Side-chain swaps in a minibinder against a bacterial ASCH domain-containing protein

The target, a bacterial ASCH domain-containing protein, has this sequence: MSETETARSSESYWADFLSETGRAEDTPLYDVFHFDDNERDADELAALVLRGTKRATASLQCEYGDDSKRAPMPGDLSVVTTWAGAPVCIIETTAVDVTGFDDVDEDFAAAEGEGDGSLRHWREVHEAYFGRVCERLGREPSDGMPVVCERFRVVYPER

The starting binder is a 79-residue minibinder: RREVSGNNLFVIFYQISRAYFRIYGYSEEFKEKLRRFIKELSKVKDLEDKKELLRNFIREYFGEEVSEELFKEAVPTLQ

A model of the two together, with the target as the first chain:
Amino acid sequence: MSETETARSSESYWADFLSETGRAEDTPLYDVFHFDDNERDADELAALVLRGTKRATASLQCEYGDDSKRAPMPGDLSVVTTWAGAPVCIIETTAVDVTGFDDVDEDFAAAEGEGDGSLRHWREVHEAYFGRVCERLGREPSDGMPVVCERFRVVYPER
Amino acid sequence: RREVSGNNLFVIFYQISRAYFRIYGYSEEFKEKLRRFIKELSKVKDLEDKKELLRNFIREYFGEEVSEELFKEAVPTLQ
């Protein structure tokens, strides 16, 4: 889908959300995003969210800042899309904690719900993914790098 | 693995239209102007050129303080 077709799809989906849930037409929208940096993972992770298996997500603190988007905060609403930009669901951020990469624990890894849900799997996947993010940003990855650990719930579709 | 940067043309559209409608009231004319602008913005490949176009569009319709706040909200959605 082109960027303009994606924007129209997200506009319609957001409008349906507001109408069907009785929310104000000027309800704040934080983000429209897909997971990961490839189609297979983006689509798979979005499906995990919709099924209720994935209840958290992670990003690097260094991706946010003065000339960048602020980090998510509790109450923020975001549209989750496929890689192609098709809306999948809307999430509400419920908690945000910043921890060092080595300090992410089993409870958060399980909430993120990727693979077998283990901390070992979480570390393998996120070391690779964050390594690619760091490369794009011109930064060196480190074991203590601050990770934005975001928990959320699906608010649309209901049920 | 949340992707922080991405194509968020709807977020830009929504944030600017919310600000306009809050200050000046609903305007289908403005909404259509904004859609045309977003379409032209999507054709620009250079990020710094996109940022400059976006800043200039916002400044055309809003006072300086509101423009800077809107630009800061919209910049993360450009790629």

The site has two neighbouring parts. The binder's N-terminal loop lies among the target's acidic Asp31, Asp36, Glu114 and Glu150 and aromatic Phe33, His126 and Tyr129. The binder's first helix crosses target Trp14, Leu29 and Val32, reaching the loop around target Asp26. Every structure and outcome here is computed, with binding judged from predicted complexes and never measured.

The first step swaps p.Glu3Asp and p.Phe10Thr into the binder, and predicted binding is essentially unchanged. The shorter Asp3 keeps its backbone hydrogen bond to target His34 but no longer reaches target Tyr129 or Arg136. Thr10 gives up the ring's contacts with target Trp14 and Leu29 and meets target Val32 instead. These losses cost surprisingly little, but the starting design stays.

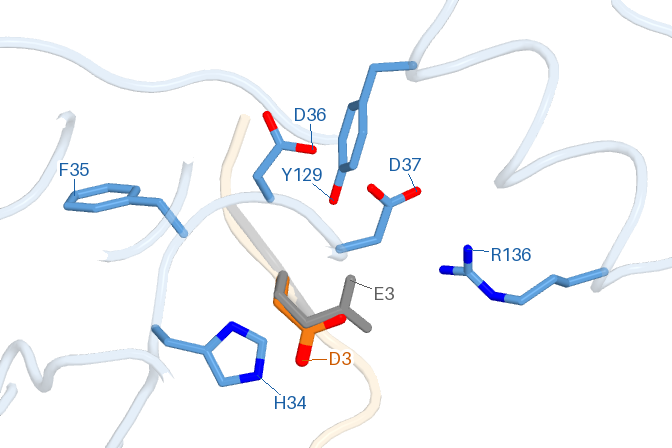
The p.Glu3Asp swap near target His34, Tyr129 and Arg136, with the old side chain gray, the new one orange and target residues blue. Here and below, any dashes link polar atoms that lie close in one sampled model; the discussion ignores those that don't recur across predictions.

With p.Arg1Tyr and p.Arg2Lys, the modelled interaction gets weaker. Uncharged Tyr1 cannot keep arginine's salt bridges to target Asp36, Asp41 and Glu114. Lys2 still pairs with target Glu150 but loses target Asp31 and Tyr30. Poorer charge pairing in this acidic region is a plausible cause, and both arginines remain.

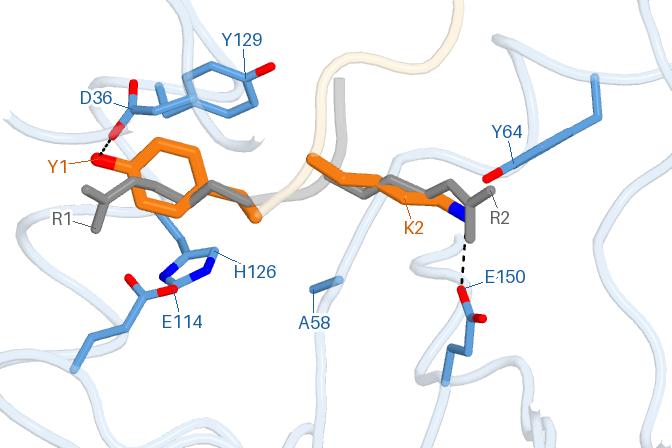
The p.Arg1Tyr and p.Arg2Lys swaps among target Asp36, Glu114, Tyr129 and Glu150.

The pair p.Phe13Arg and p.Arg35Tyr has no clear predicted effect. Tyr35 drops the salt bridge to target Glu11, while Arg13 forms one where phenylalanine only grazed that residue. One positive partner apparently substitutes for another, and neither swap is kept.

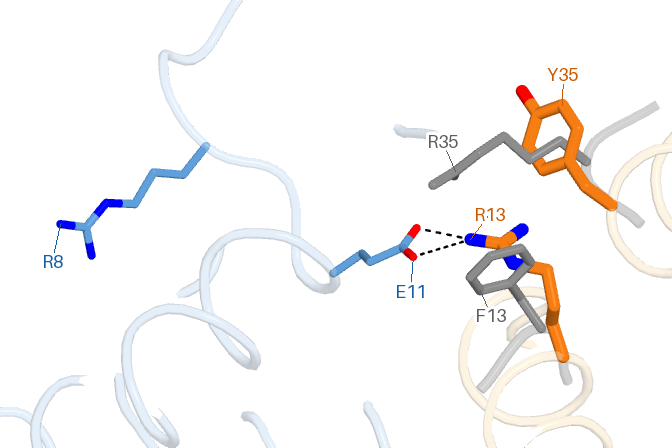
The p.Phe13Arg and p.Arg35Tyr swaps beside target Arg8 and Glu11.

On its own, p.Lys50Ile is predicted to destabilize the complex greatly and is discarded. Neither side chain, in the binder's third helix, makes lasting contact with the target, and the small shifts elsewhere do not explain the result. An effect on the binder's own fold is possible.

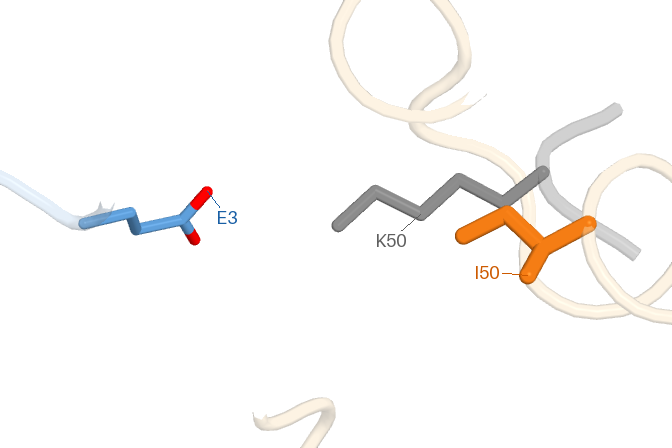
The p.Lys50Ile swap, shown with target Glu3.

Next come p.Phe13Pro and p.Arg18Tyr, whose predicted effect is strongly negative. The variant cannot be placed reliably on the target, so its contacts are unknown. Proline lacks the backbone NH that a helix needs and may distort the first helix, while tyrosine replaces an arginine that hydrogen-bonds to the backbone of target Asp26. Both are set aside.

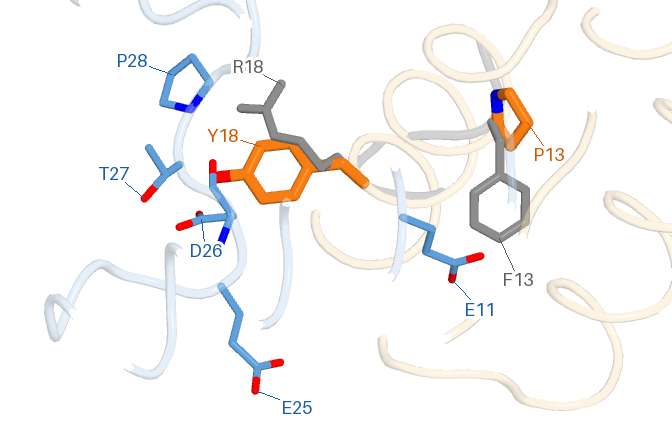
The p.Phe13Pro and p.Arg18Tyr swaps laid onto the earlier design's pose, near target Glu11, Asp26 and Pro28.

Together, p.Val4Tyr and p.Thr77Tyr are predicted to stabilize the complex. Tyr4 leaves valine's contacts with target Glu63 and Tyr64 and rests against target Lys69. In the fourth helix, Thr77 has no lasting partner, whereas Tyr77 hydrogen-bonds to the backbone of target Tyr30 and also lies against Lys69. Aromatic rings suit the long hydrocarbon stem of a lysine, which may help. This becomes the best design so far.

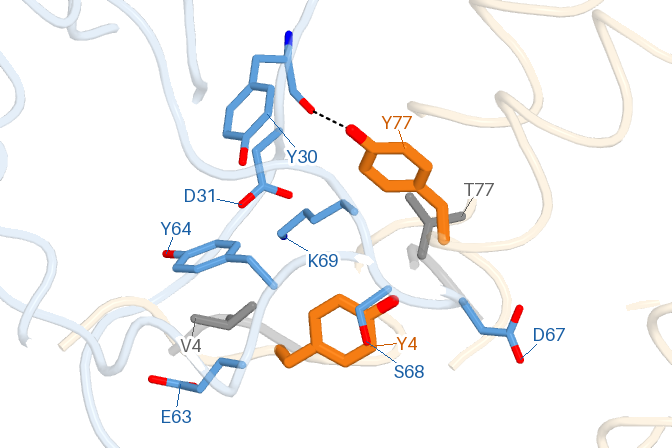
The p.Val4Tyr and p.Thr77Tyr swaps around target Tyr30, Glu63, Tyr64 and Lys69.

Combining the reversal p.Tyr4Val with p.Tyr14Gln makes the modelled interaction weaker. Val4 recovers its earlier contacts. Tyr14 lies against target Trp14, Thr27 and Leu29, hydrogen-bonding to that tryptophan and to the backbone of target Glu25 and Thr27, whereas Gln14 keeps only the Leu29 contact. Losing a ring that combines nonpolar surface with a polar tip probably matters, although the reversal may contribute. Both tyrosines stay.

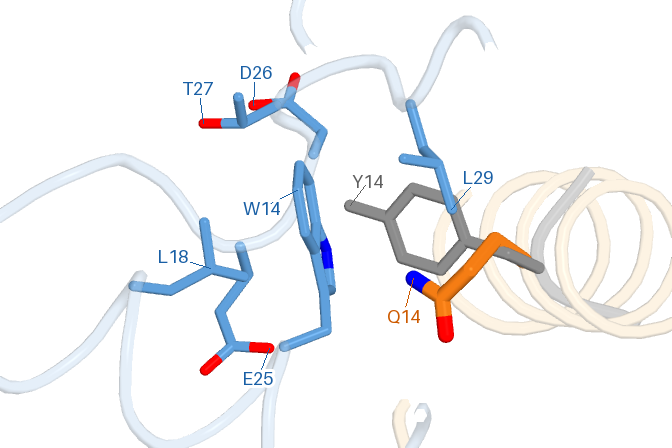
The p.Tyr14Gln swap beside target Trp14, Glu25, Thr27 and Leu29.

The predicted effect of p.Arg1Leu with p.Lys31Leu is negative. Leu1 still touches target Tyr129 but loses the salt bridges to target Asp36 and Glu114 and the backbone hydrogen bonds to target Asp36 and Ala58. Leu31 loses lysine's salt bridge to target Glu11. Either loss could be responsible, and the pair is dropped.

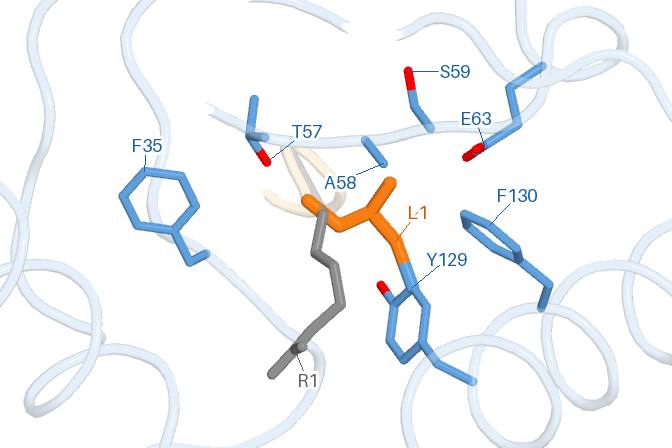
The p.Arg1Leu swap near target Thr57, Ala58 and Tyr129.

The single swap p.Tyr77Ser is predicted to destabilize the complex. Serine also has a hydroxyl, but it no longer bonds to the backbone of target Tyr30 and only brushes target Lys69. This isolates a contribution from Tyr77, probably through its reach and ring surface, and the tyrosine is retained.

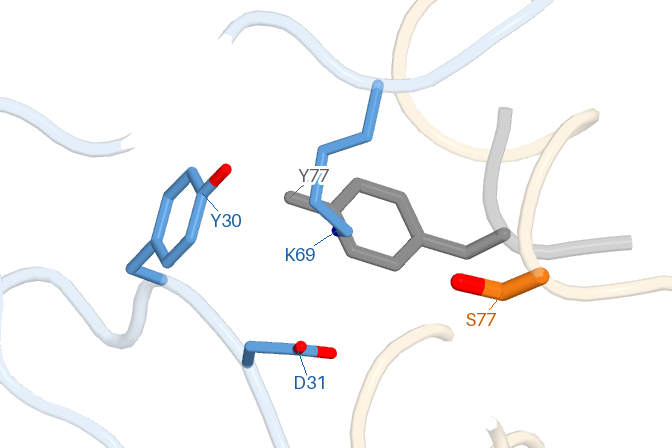
The p.Tyr77Ser swap beside target Tyr30, Asp31 and Lys69.

After p.Arg22Met and p.Arg35Lys, the modelled interaction gets weaker. Neutral Met22 loses the salt bridge to target Asp26. Lys35 keeps its charge but hardly reaches target Glu11, so charge alone does not secure a salt bridge. The cost cannot be divided between the swaps, and neither is adopted.

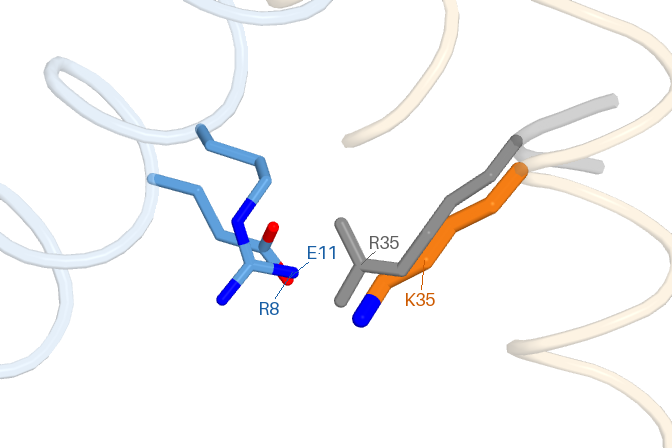
The p.Arg35Lys swap near target Arg8 and Glu11.

Introducing p.Arg1Lys and p.Val11Phe leaves predicted stability about the same. Lys1 reproduces arginine's contacts, including the salt bridges to target Asp36 and Glu114. Phe11 extends valine's contact with target Asp31 and Val32 to target Leu29 and Tyr30. The extra surface brings no net gain in this pairing, so the best design so far stands.

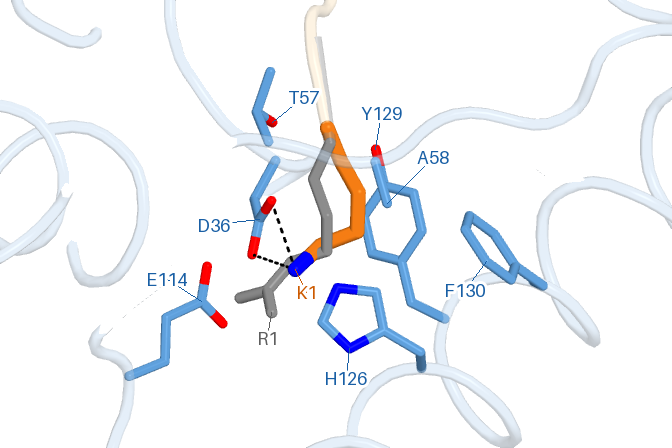
The p.Arg1Lys swap among target Asp36, Glu114, His126 and Tyr129.

With p.Pro76Gly alone, the modelled interaction gets stronger. Proline sits against target Ser68 and Lys69, while glycine makes only glancing contact there. Elsewhere, binder Arg18 gains contact with target Pro28 and binder Phe21 with target Asp26, although binder Lys31 loses its salt bridge. Removing a rigid ring from the fourth helix may let the binder settle better. Gly76 is carried forward.

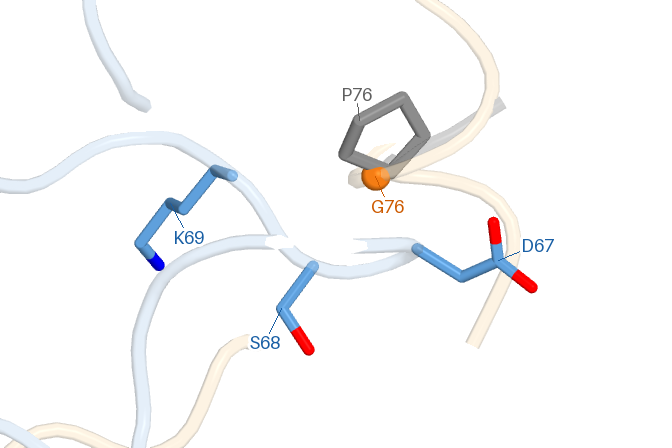
The p.Pro76Gly swap next to target Asp67, Ser68 and Lys69.

The swaps p.Tyr4Trp and p.Arg18His have a negative predicted effect. Tyr4, by now against target His34, gives way to a larger ring that touches target Ser68 and hydrogen-bonds to target Glu63. The shorter His18 loses arginine's hold on target Asp26 and Pro28, and binder Phe21 and Arg22 also lose close contact with Asp26. A looser grip on this loop may outweigh the new bond. Neither swap is kept.

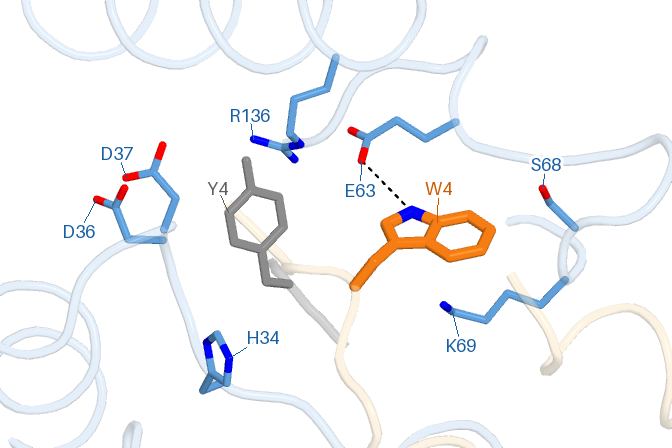
The p.Tyr4Trp swap near target His34, Glu63 and Ser68.

Pairing p.Phe13Leu with p.Arg18Gly is predicted to destabilize the complex severely. Leu13 loses contact with target Glu11, and Gly18 has no side chain to bond to target Asp26 or cover target Pro28. Glycine may also weaken the helix. Every replacement of Arg18 so far fares poorly, though always alongside another swap, and this variant too is discarded.

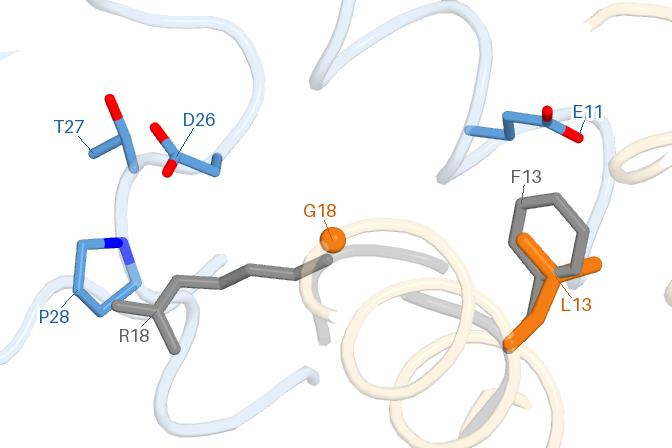
The p.Phe13Leu and p.Arg18Gly swaps near target Glu11, Asp26 and Pro28.

For p.Arg1Pro with p.Phe21Leu, the predicted effect is positive. In the best design so far, Arg1 makes only backbone hydrogen bonds, to target Thr57 and Ala58, so it has no salt bridge to lose. Pro1 nestles against target Ala58, His126 and Tyr129 and bonds through its backbone to target Asp36. Leu21 touches target Glu25, where phenylalanine touched target Asp26. Proline's compact ring may suit its aromatic neighbours, but the credit belongs to the pair, and both are carried forward.

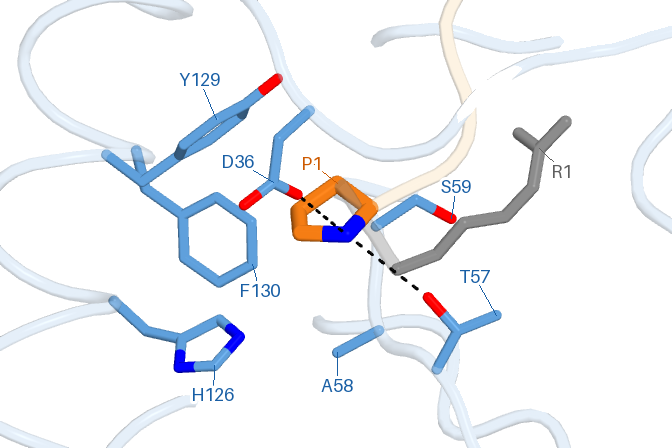
The p.Arg1Pro swap among target Asp36, Ala58, His126 and Tyr129.

The modelled interaction weakens under p.Pro1Leu and p.Tyr4Leu. Leu1 keeps the backbone bond to target Asp36 and contact with target His126 and Tyr129, but leaves target Ala58. Leu4 loses tyrosine's latest contact, with target Val32, and binder Glu3 loses close contact with Tyr129. Flexible leucines may position this loop less well than the rings do, and the rings stay.

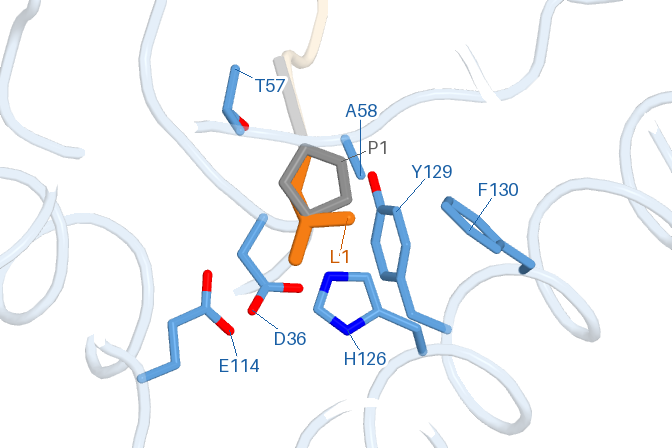
The p.Pro1Leu swap near target Asp36, Ala58, His126 and Tyr129.

A large destabilization is predicted for p.Tyr4Glu with p.Phe10Tyr. Glu4 gains a salt bridge to target Lys69 but brings its negative charge close to target Asp31. Tyr10 keeps contact with target Ala7 and Ser10 but loses target Glu11, Trp14 and Leu29. Since Thr10 also loses these contacts in a variant with little predicted change, repulsion or an awkwardly placed hydroxyl may be the better explanation. Both swaps are rejected.

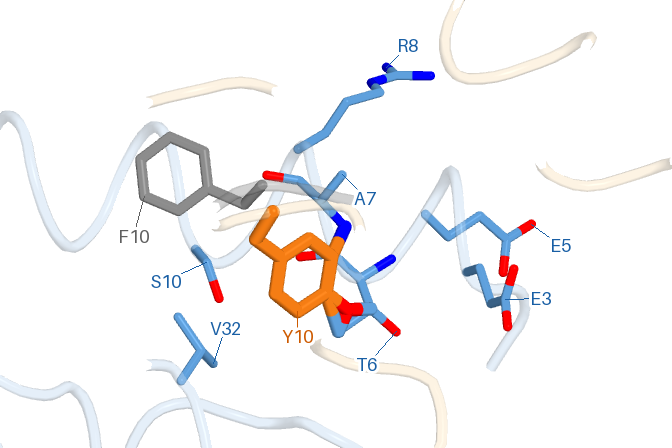
The p.Phe10Tyr swap beside target Ala7, Ser10 and Val32.

With p.Ser5His and p.Val11Leu, the modelled interaction gets much weaker. His5 loses serine's faint contact with target His34, while Leu11 keeps valine's partners and adds target Leu29. Binder Tyr4 loses target Val32, and binder Asn7 loses its hydrogen bonds to target Glu3. The larger Phe11 is tolerated earlier, so bulk at position 11 is an unconvincing cause, and the contacts do not fully explain the drop. Neither swap is adopted.

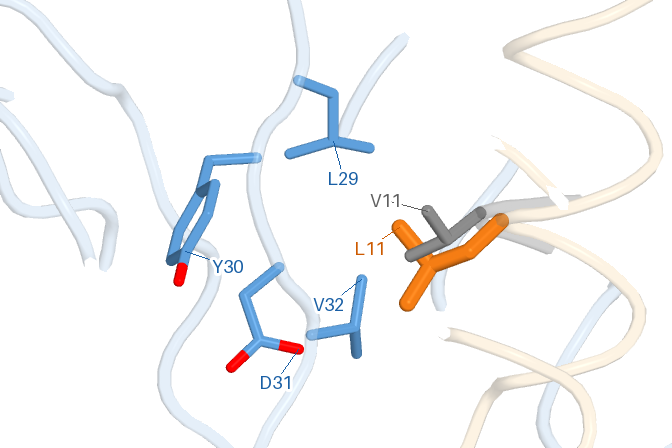
The p.Val11Leu swap against target Leu29, Asp31 and Val32.

The best design overall carries p.Arg1Pro, p.Val4Tyr, p.Phe21Leu, p.Pro76Gly and p.Thr77Tyr. It is predicted to bind far more strongly than the starting design, with a confidently modelled interface. Its sequence is: PREYSGNNLFVIFYQISRAYLRIYGYSEEFKEKLRRFIKELSKVKDLEDKKELLRNFIREYFGEEVSEELFKEAVGYLQ

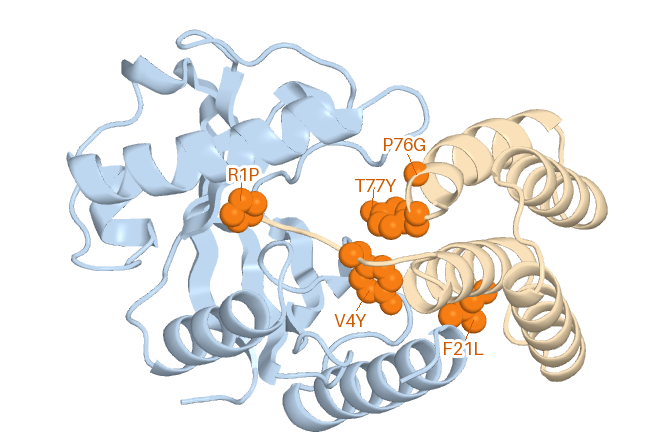
The whole final complex, with the target pale blue, the binder pale orange and side chains that differ from the start as orange spheres.

Against this target, the predictions favor an N-terminal loop with Pro1 against target His126 and Tyr129, Arg2 pairing with target Asp31 and Glu150, and tyrosine at position 4. Along the first helix, Phe10 and Val11 supply nonpolar contact, with some tolerance for change, while Tyr14 offers a ring and hydroxyl beside target Trp14. Long, positive side chains appear to suit binder positions 18 and 22, facing target Asp26, and position 35, facing target Glu11. Much of this evidence comes from paired swaps, as does that for Leu21.

The clearest preferences, each isolated by a single swap, are for tyrosine over serine at binder position 77, glycine over proline at 76, and lysine over isoleucine at 50, even though Lys50 has no lasting target contact. More tentatively, the predictions argue against proline or glycine within the first helix, a negative charge at position 4, and shorter replacements for the arginines that reach the target's acidic residues.